# Redesigning a minibinder, mutation by mutation

The target is a carboxypeptidase regulatory-like domain-containing protein.

Target sequence: MSLTIMQGDQYAIPFVGKLNGEPLDLTKIERIEFVVGPLRKVYPGEVTTDEDGTFLFPLTQEETFAFKTSMLSGQVRVKFTGATKPEVIGLPTGFIRVLDSMSREVL

Starting binder: EKEAELIRSRDDDDVKIYLFRPRDDDGEEFTIDVNGHRLKVRGGYGPFAVIYDKKNDTANVLTFEPRDEDRSPQ

Co-folded model of the target and the binder:
Amino acid sequence: MSLTIMQGDQYAIPFVGKLNGEPLDLTKIERIEFVVGPLRKVYPGEVTTDEDGTFLFPLTQEETFAFKTSMLSGQVRVKFTGATKPEVIGLPTGFIRVLDSMSREVL
Amino acid sequence: EKEAELIRSRDDDDVKIYLFRPRDDDGEEFTIDVNGHRLKVRGGYGPFAVIYDKKNDTANVLTFEPRDEDRSPQ
């Protein structure tokens, strides 16, 4: 299991995308759709990057309270820029474990 | 030898795209052979894609993982 969060966390899930083990060249990416359980967010915009090129999928406390306490599945679909082939490719991602919270209060 | 299952492939005029699932989920590196290219794969525990560019005879491994890799900068 690669990542664990708790219900009520306000957190950005780091997604590491690599091509041949190297960070993706963001200049060649038009957009990436991320789906995490019931949530869908798009890079650029809703999903941002850090200085290392890691994609940051933001979660609010309300969103994480709504997750089931289970393993969330995910997927991405990558659209490359210009005449780059393939134009769009999708793949499932790893799982995210969600832990229960004893408190349901938003902080 | 590490192995991966081919889930599906899409064969276009210019590229061929393979979707693989690793057989083991232990996160270790393994090697696959795609159209004569030996590719190292080190990923999480989910599927990965191989993009074979027919024009340039190159193969590239695409992975996405929702995980905190070790803090070993590359």
């Amino acid at each position: 299991m690669s990542l664990t969060i708790m219900q009520g966390d306000q957190y950005a899930i780091p997604f590491v995308g690599k091509l041949n083990g190297e960070p993706l060249d963001l200049t060649k990416i038009e957009r990436i759709e991320f789906v995490v359980g019931p949530l869908r967010k798009v890079y650029p915009g809703e999903v941002t990057t850090d200085e290392d090129g890691t994609f940051l999928f933001p979660l609010t406390q309300e969103e994480t309270f709504a997750f089931k306490t289970s393993m969330l599945s995910g997927q991405v679909r990558v659209k490359f820029t210009g005449a780059t082939k393939p134009e769009v490719i999708g793949l499932p991602t790893g799982f995210i474990r969600v832990l229960d919270s004893m408190s349901r209060e938003v902080l | 030898e590490k192995e991966a299952e081919l889930i599906r492939s899409r064969d276009d005029d210019d590229v061929k795209i393979y979707l693989f699932r690793p057989r083991d989920d232990d996160g270790e590196e393994f090697t696959i052979d795609v159209n004569g290219h030996r590719l190292k794969v080190r990923g999480g525990y989910g599927p990965f894609a191989v993009i074979y560019d027919k024009k340039n005879d190159t193969a590239n491994v695409l992975t996405f993982e929702p995980r905190d890799e070790d803090r070993s900068p590359q």

All structures and outcomes here are a model's predictions, plausible but untested by experiment.

## 1. Does mutating asparagine 60 to tyrosine help?

Asn60, on the binder's sixth strand, touches target Leu19 and hydrogen-bonds to target Asn20. The mutation is predicted to be tolerated without gain, so the starting design remains the reference, the design each step builds on. Tyrosine touches both neighbours but loses the hydrogen bond, perhaps compensating with its ring.

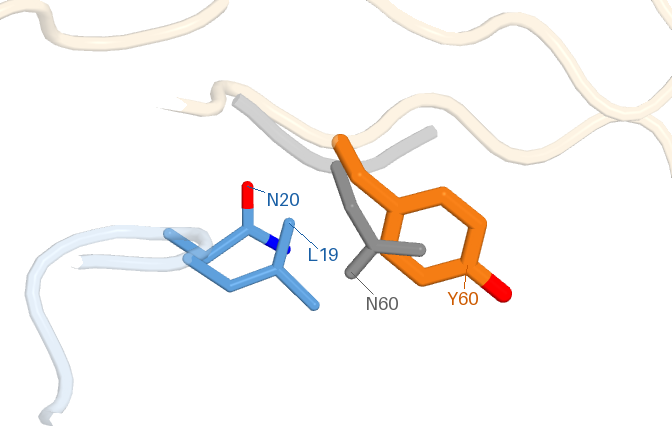
Asparagine 60 (gray) to tyrosine (orange), with target Leu19 and Asn20 in blue. The close-ups each come from a single predicted structure, whose polar contacts are dashed; the text counts only contacts that most of the models share.

## 2. What about isoleucine 17 to phenylalanine and phenylalanine 64 to glutamate?

Binder Ile17, on strand two, meets target Pro86 and Ile89. Phe64, on strand six, occupies a target pocket formed by Gly17, Leu24, Ile32, Phe34, Phe55, Val76 and Val78. The pair is predicted to impair binding severely and is discarded. No reliable bound arrangement emerges. Burying a charge among oily residues is a likely cause, though neither mutation is tested alone.

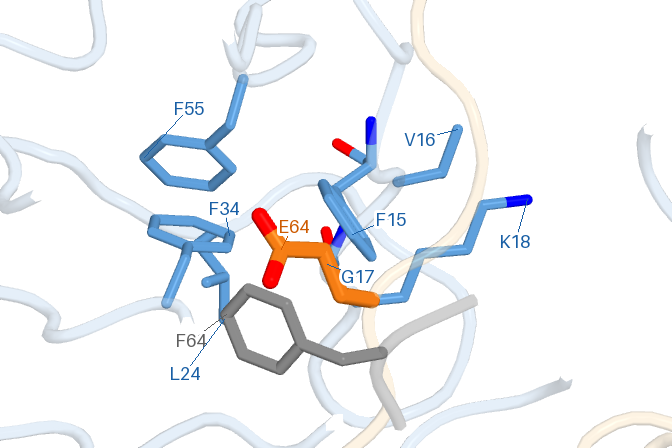
Phenylalanine 64 to glutamate, overlaid on the reference pose near target Phe15, Phe34 and Phe55.

## 3. How do proline 47 to tryptophan and isoleucine 51 to methionine fare?

The binder's loop residue Pro47 rests on target Pro92, and Ile51, on strand five, on target Ile89. The score is essentially unchanged, and the reference stays. Trp47 adds a backbone hydrogen bond to Pro92, and Met51 also reaches target Leu19 and Phe80. Extra contacts evidently need not bring an advantage.

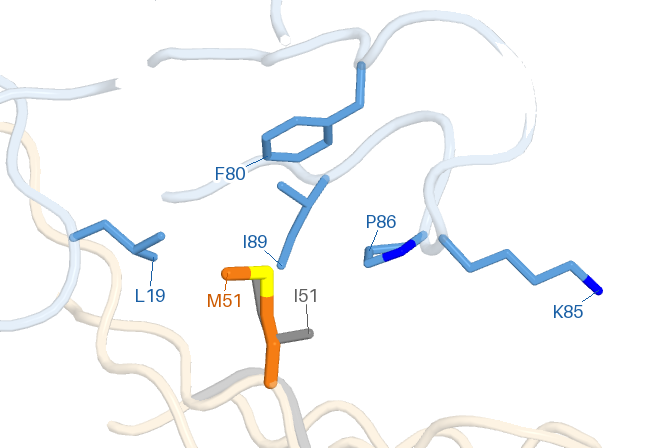
Isoleucine 51 to methionine, with target Leu19, Phe80 and Ile89.

## 4. What comes of isoleucine 17 to leucine and leucine 62 to methionine?

Binder Ile17 touches target Pro86 and Ile89, while Leu62, on strand six, touches target Leu19. The pair is predicted to be neutral and is not kept. Leu17 retains its partners, and Met62 extends to target Leu24, Val78 and Ile89. Both remain hydrophobic, which may explain the tolerance.

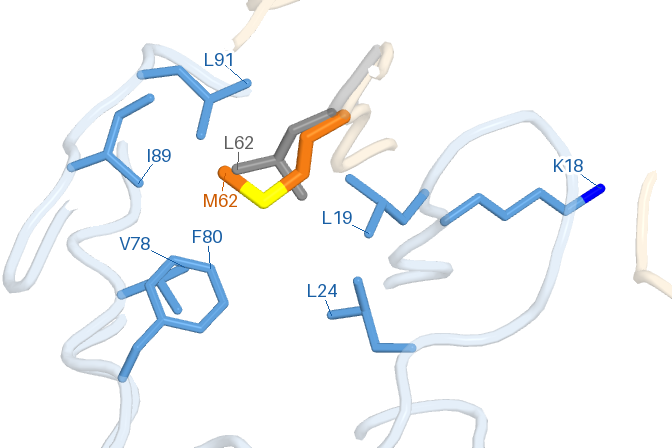
Leucine 62 to methionine, among target Leu19, Leu24, Val78 and Ile89.

## 5. And leucine 62 to glutamine with phenylalanine 64 to isoleucine?

Binder Leu62 lies against target Leu19, next to the pocket holding Phe64. This variant is far inferior by the score and is dropped. It cannot be placed confidently on the target. Polar glutamine may suit the oily surface poorly, and short, branched isoleucine may underfill the pocket.

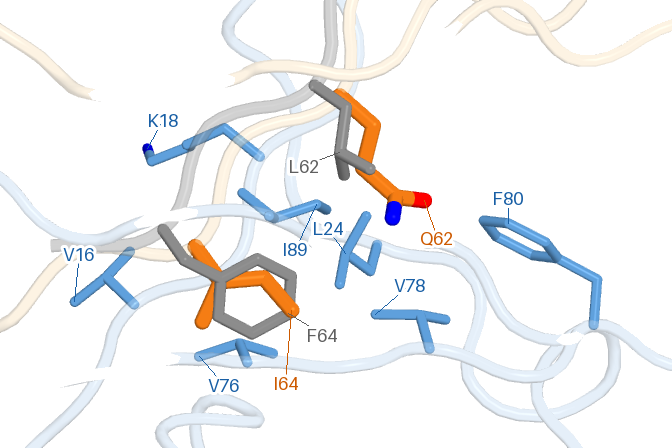
Leucine 62 to glutamine and phenylalanine 64 to isoleucine, near target Leu24, Val76 and Val78.

## 6. What follows from asparagine 60 to tyrosine, valine 61 to glutamine, leucine 62 to alanine and phenylalanine 64 to tyrosine?

On binder strand six, Asn60 and the Val61 backbone hydrogen-bond to target Asn20, Leu62 touches target Leu19, and Phe64 fills the pocket. The set is predicted to be highly damaging, so the reference stands. The new contacts are uncertain. Since Tyr60 alone is tolerated, suspicion falls on the others: alanine may leave a gap, and Tyr64 may bury an unpaired hydroxyl.

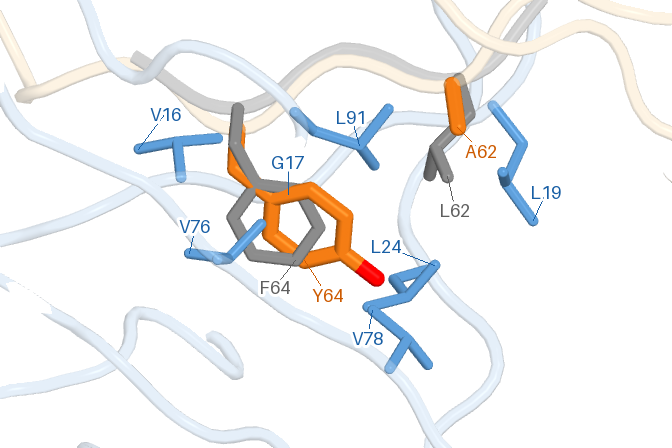
Leucine 62 to alanine and phenylalanine 64 to tyrosine, with target Leu19, Leu24 and Val76.

## 7. What does phenylalanine 64 to methionine do alone?

The binder's Phe64 ring sits among the pocket's aromatic and aliphatic side chains. The mutation is predicted to improve binding, and this design becomes the reference. Met64 keeps target Gly17, Phe34, Phe55 and Val76, adds Phe15, and gives up Leu24, Ile32 and Val78. Binder Leu62 gains target Ile89. A flexible hydrophobic chain may let the strand settle more comfortably in this design.

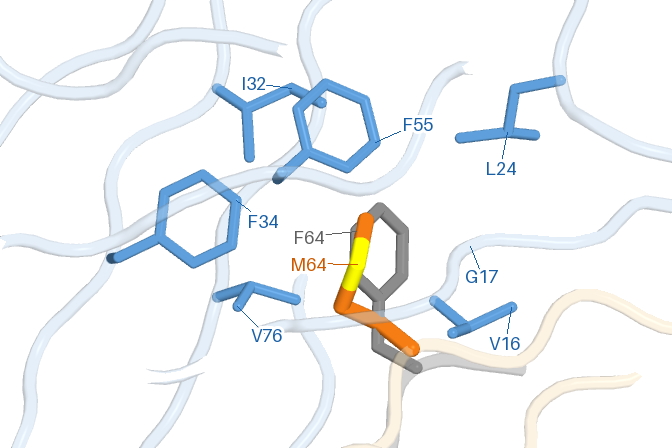
Phenylalanine 64 to methionine, amid target Phe34, Phe55 and Val76.

## 8. How about tyrosine 45 to histidine, leucine 62 to glutamine, aspartate 68 to asparagine and glutamate 69 to tyrosine?

In the binder's loops, Tyr45 touches target Met1, Asp68 grazes target Ser2, and Glu69 has no lasting partner. Leu62 meets target Leu19 and Ile89. Predicted binding is greatly impaired, and nothing carries forward. The model finds no dependable pose. Glutamine 62 is again a suspect, though the loop mutations could contribute.

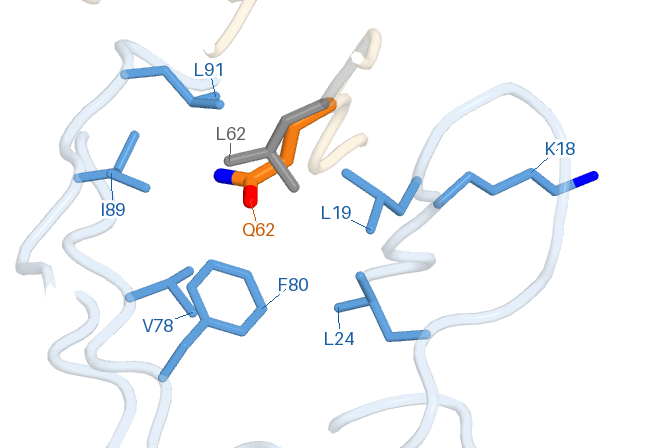
Leucine 62 to glutamine, beside target Leu19, Phe80 and Ile89.

## 9. Do glycine 46 to proline and proline 66 to isoleucine matter?

Gly46, in a binder loop, makes no consistent contact, while Pro66, on strand six, touches target Phe15. Superior by the score, the variant takes over as the reference. Pro46 meets target Met1 and Thr93, and Ile66 nestles among target Leu3, Ile13, Phe15, Gly94 and Ile96. Isoleucine suits both a strand and an oily patch, and proline may steady the loop, so either could be responsible.

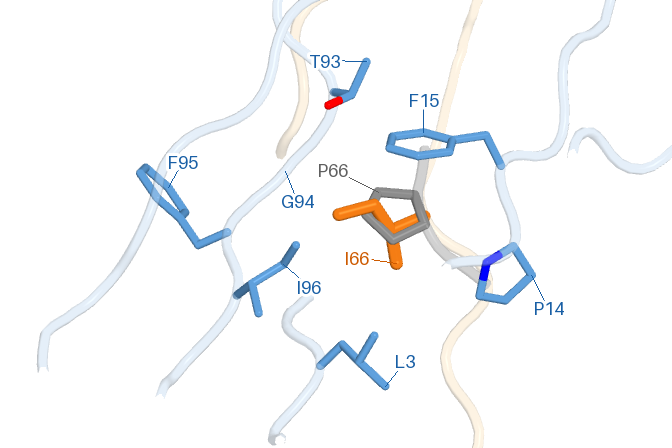
Proline 66 to isoleucine, with target Leu3, Phe15 and Ile96.

## 10. What happens with threonine 63 to valine and arginine 67 to phenylalanine?

Binder Thr63, on strand six, and Arg67, just beyond it, form backbone hydrogen bonds with target Lys18 and Pro14 respectively. Arg67 also touches target Val16 and hydrogen-bonds to Thr54. The mutations are predicted to be tolerated, leaving the reference unchanged. The Thr54 bond disappears, but both backbone bonds survive, which may be what matters here.

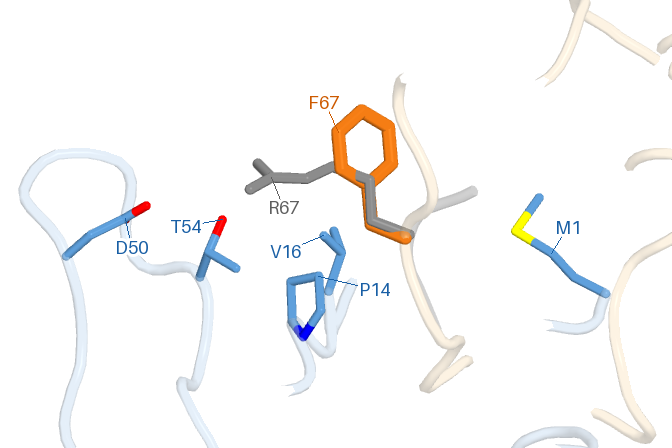
Arginine 67 to phenylalanine, near target Pro14, Val16 and Thr54.

## 11. Does glutamate 69 to glutamine help?

The binder's loop residue Glu69 only brushes target Leu3. The variant scores about level with the reference and is set aside. Gln69 rests more fully against Leu3, a contact probably too peripheral to count.

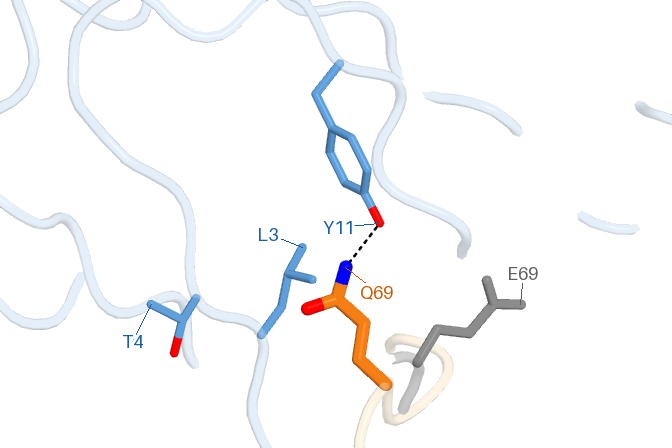
Glutamate 69 to glutamine, with target Leu3, Thr4 and Tyr11.

## 12. Where do alanine 59 to glutamate and leucine 62 to isoleucine lead?

On binder strand six, Ala59 grazes target Asn20, and Leu62 contacts target Leu19, Phe80 and Ile89. The pair is predicted to impair binding and is rejected. Glu59 still only grazes Asn20, while Ile62 keeps just Leu19. Branching nearer the backbone may shorten its reach, although the added charge could also matter.

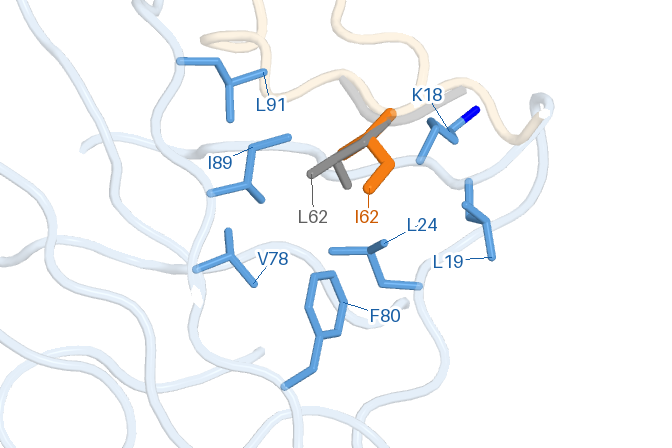
Leucine 62 to isoleucine, alongside target Leu19, Phe80 and Ile89.

## 13. What of valine 15 to arginine, valine 61 to leucine, methionine 64 to phenylalanine and glutamate 65 to arginine?

Binder Val15, on strand two, touches target Lys85 and Glu87. Met64 occupies the pocket, while Val61 and Glu65 pair with the target backbone at Asn20 and Val16. The combination is predicted to be advantageous and becomes the reference.

Arg15 forms a salt bridge with Glu87 and hydrogen-bonds to the Lys85 backbone. Leu61 and Arg65 preserve the strand pairing. Phe64 regains target Leu24, Ile32 and Val78, and binder Ile66 adds a backbone bond to target Thr93. The charge pairing plausibly helps, but no mutation is isolated, so this does not overturn methionine's advantage in step 7.

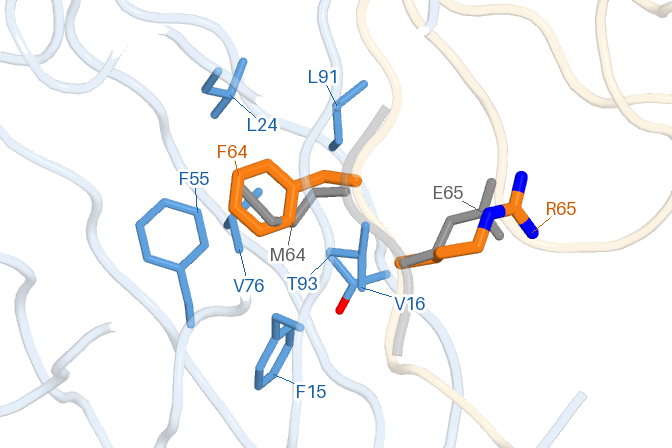
Methionine 64 to phenylalanine and glutamate 65 to arginine, with target Phe15, Val16 and Phe55.

## 14. How do proline 47 to methionine and leucine 62 to glutamine compare?

Binder Pro47 touches target Pro92, and Leu62 sits among target Leu19, Phe80, Ile89 and Leu91. By the score, the result is far inferior to the reference, which stays. Met47 keeps Pro92, but Gln62 merely skims its surroundings, and binder Arg15 loses its salt bridge. As in steps 5 and 8, an amide facing a hydrophobic patch is the likely problem.

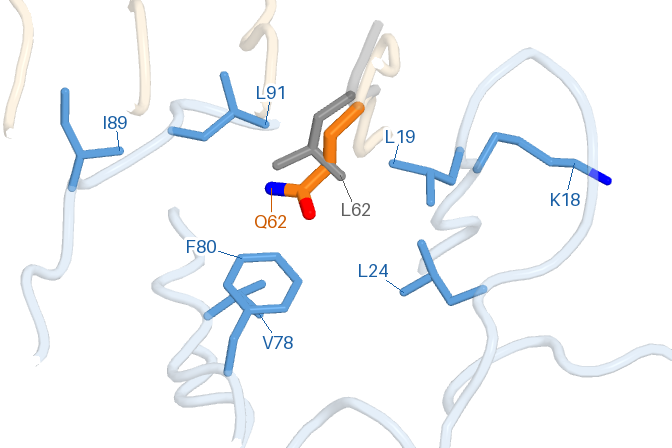
Leucine 62 to glutamine, among target Leu19, Phe80, Ile89 and Leu91.

## 15. What about arginine 10 to phenylalanine, leucine 19 to isoleucine, arginine 42 to glutamine and alanine 49 to leucine?

These lie on binder strands one, two, four and five. Arg10, Leu19 and Ala49 lightly touch the target stretch from Val88 to Pro92, while Arg42 has no regular partner. The set is predicted to be severely damaging and is abandoned. Phe10, Ile19 and Leu49 all press on target Ile89, while binder Ile17 loses that contact and Arg15 its salt bridge. Crowding may have displaced the sheet.

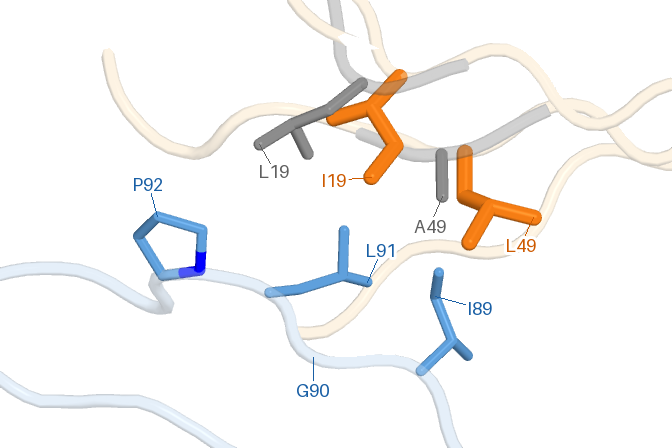
Binder leucine 19 to isoleucine and alanine 49 to leucine, near target Ile89 and Leu91.

## 16. Do leucine 39 to isoleucine and aspartate 68 to glycine matter?

Leu39, on binder strand four, has no stable target contact, and loop residue Asp68 touches target Met1. Predicted binding hardly changes, and the reference is retained. Ile39 stays unengaged, Gly68 brushes target Met1 and Ser2, and binder Asp13 gains a salt bridge to target Lys85. Both mutated positions appear peripheral.

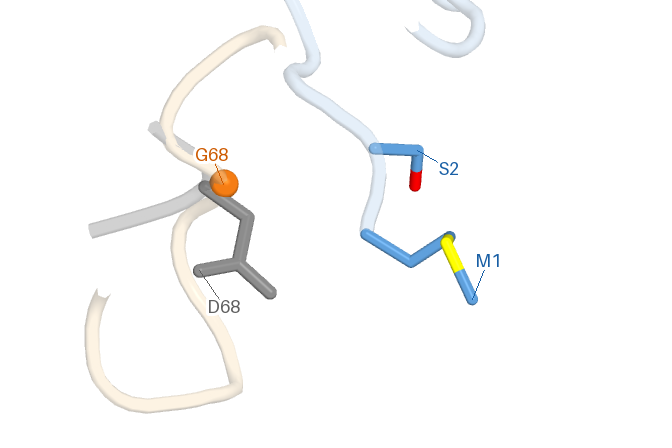
Aspartate 68 to glycine, beside target Met1 and Ser2.

## What does this target want from a binder?

The best design comes from step 13. It is far superior to the start by the score, with a confidently predicted interface. It carries Arg15, Pro46, Leu61, Arg65 and Ile66, with Phe64 restored.

Final binder: EKEAELIRSRDDDDRKIYLFRPRDDDGEEFTIDVNGHRLKVRGGYPPFAVIYDKKNDTANLLTFRIRDEDRSPQ

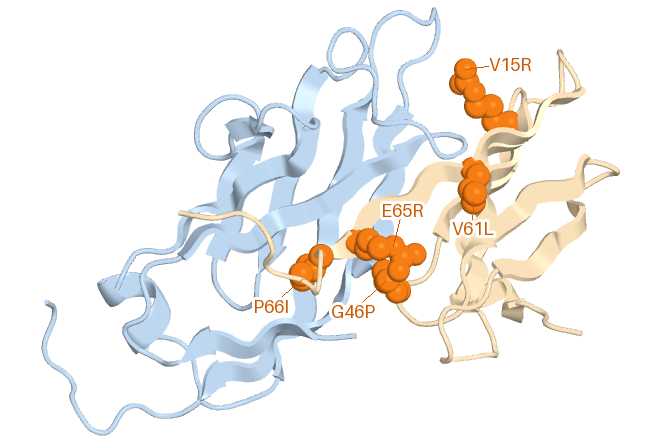
The final complex, with the target pale blue, the binder pale orange and side chains differing from the start as orange spheres.

The predictions favor a binder strand whose backbone at positions 61, 63, 65 and 67 pairs with target Asn20, Lys18, Val16 and Pro14, with some freedom in those side chains. Between them belong hydrophobic residues: leucine or methionine at 62, phenylalanine or methionine in the pocket at 64, and isoleucine at 66. Proline at 46 and an arginine at 15, facing target Glu87, complete the design, though like Ile66 they are favored only as parts of combinations.

Also judging from combined mutations, the predictions disfavor glutamine, alanine or isoleucine at 62, glutamate, isoleucine or tyrosine at 64, and several bulky side chains converging on target Ile89.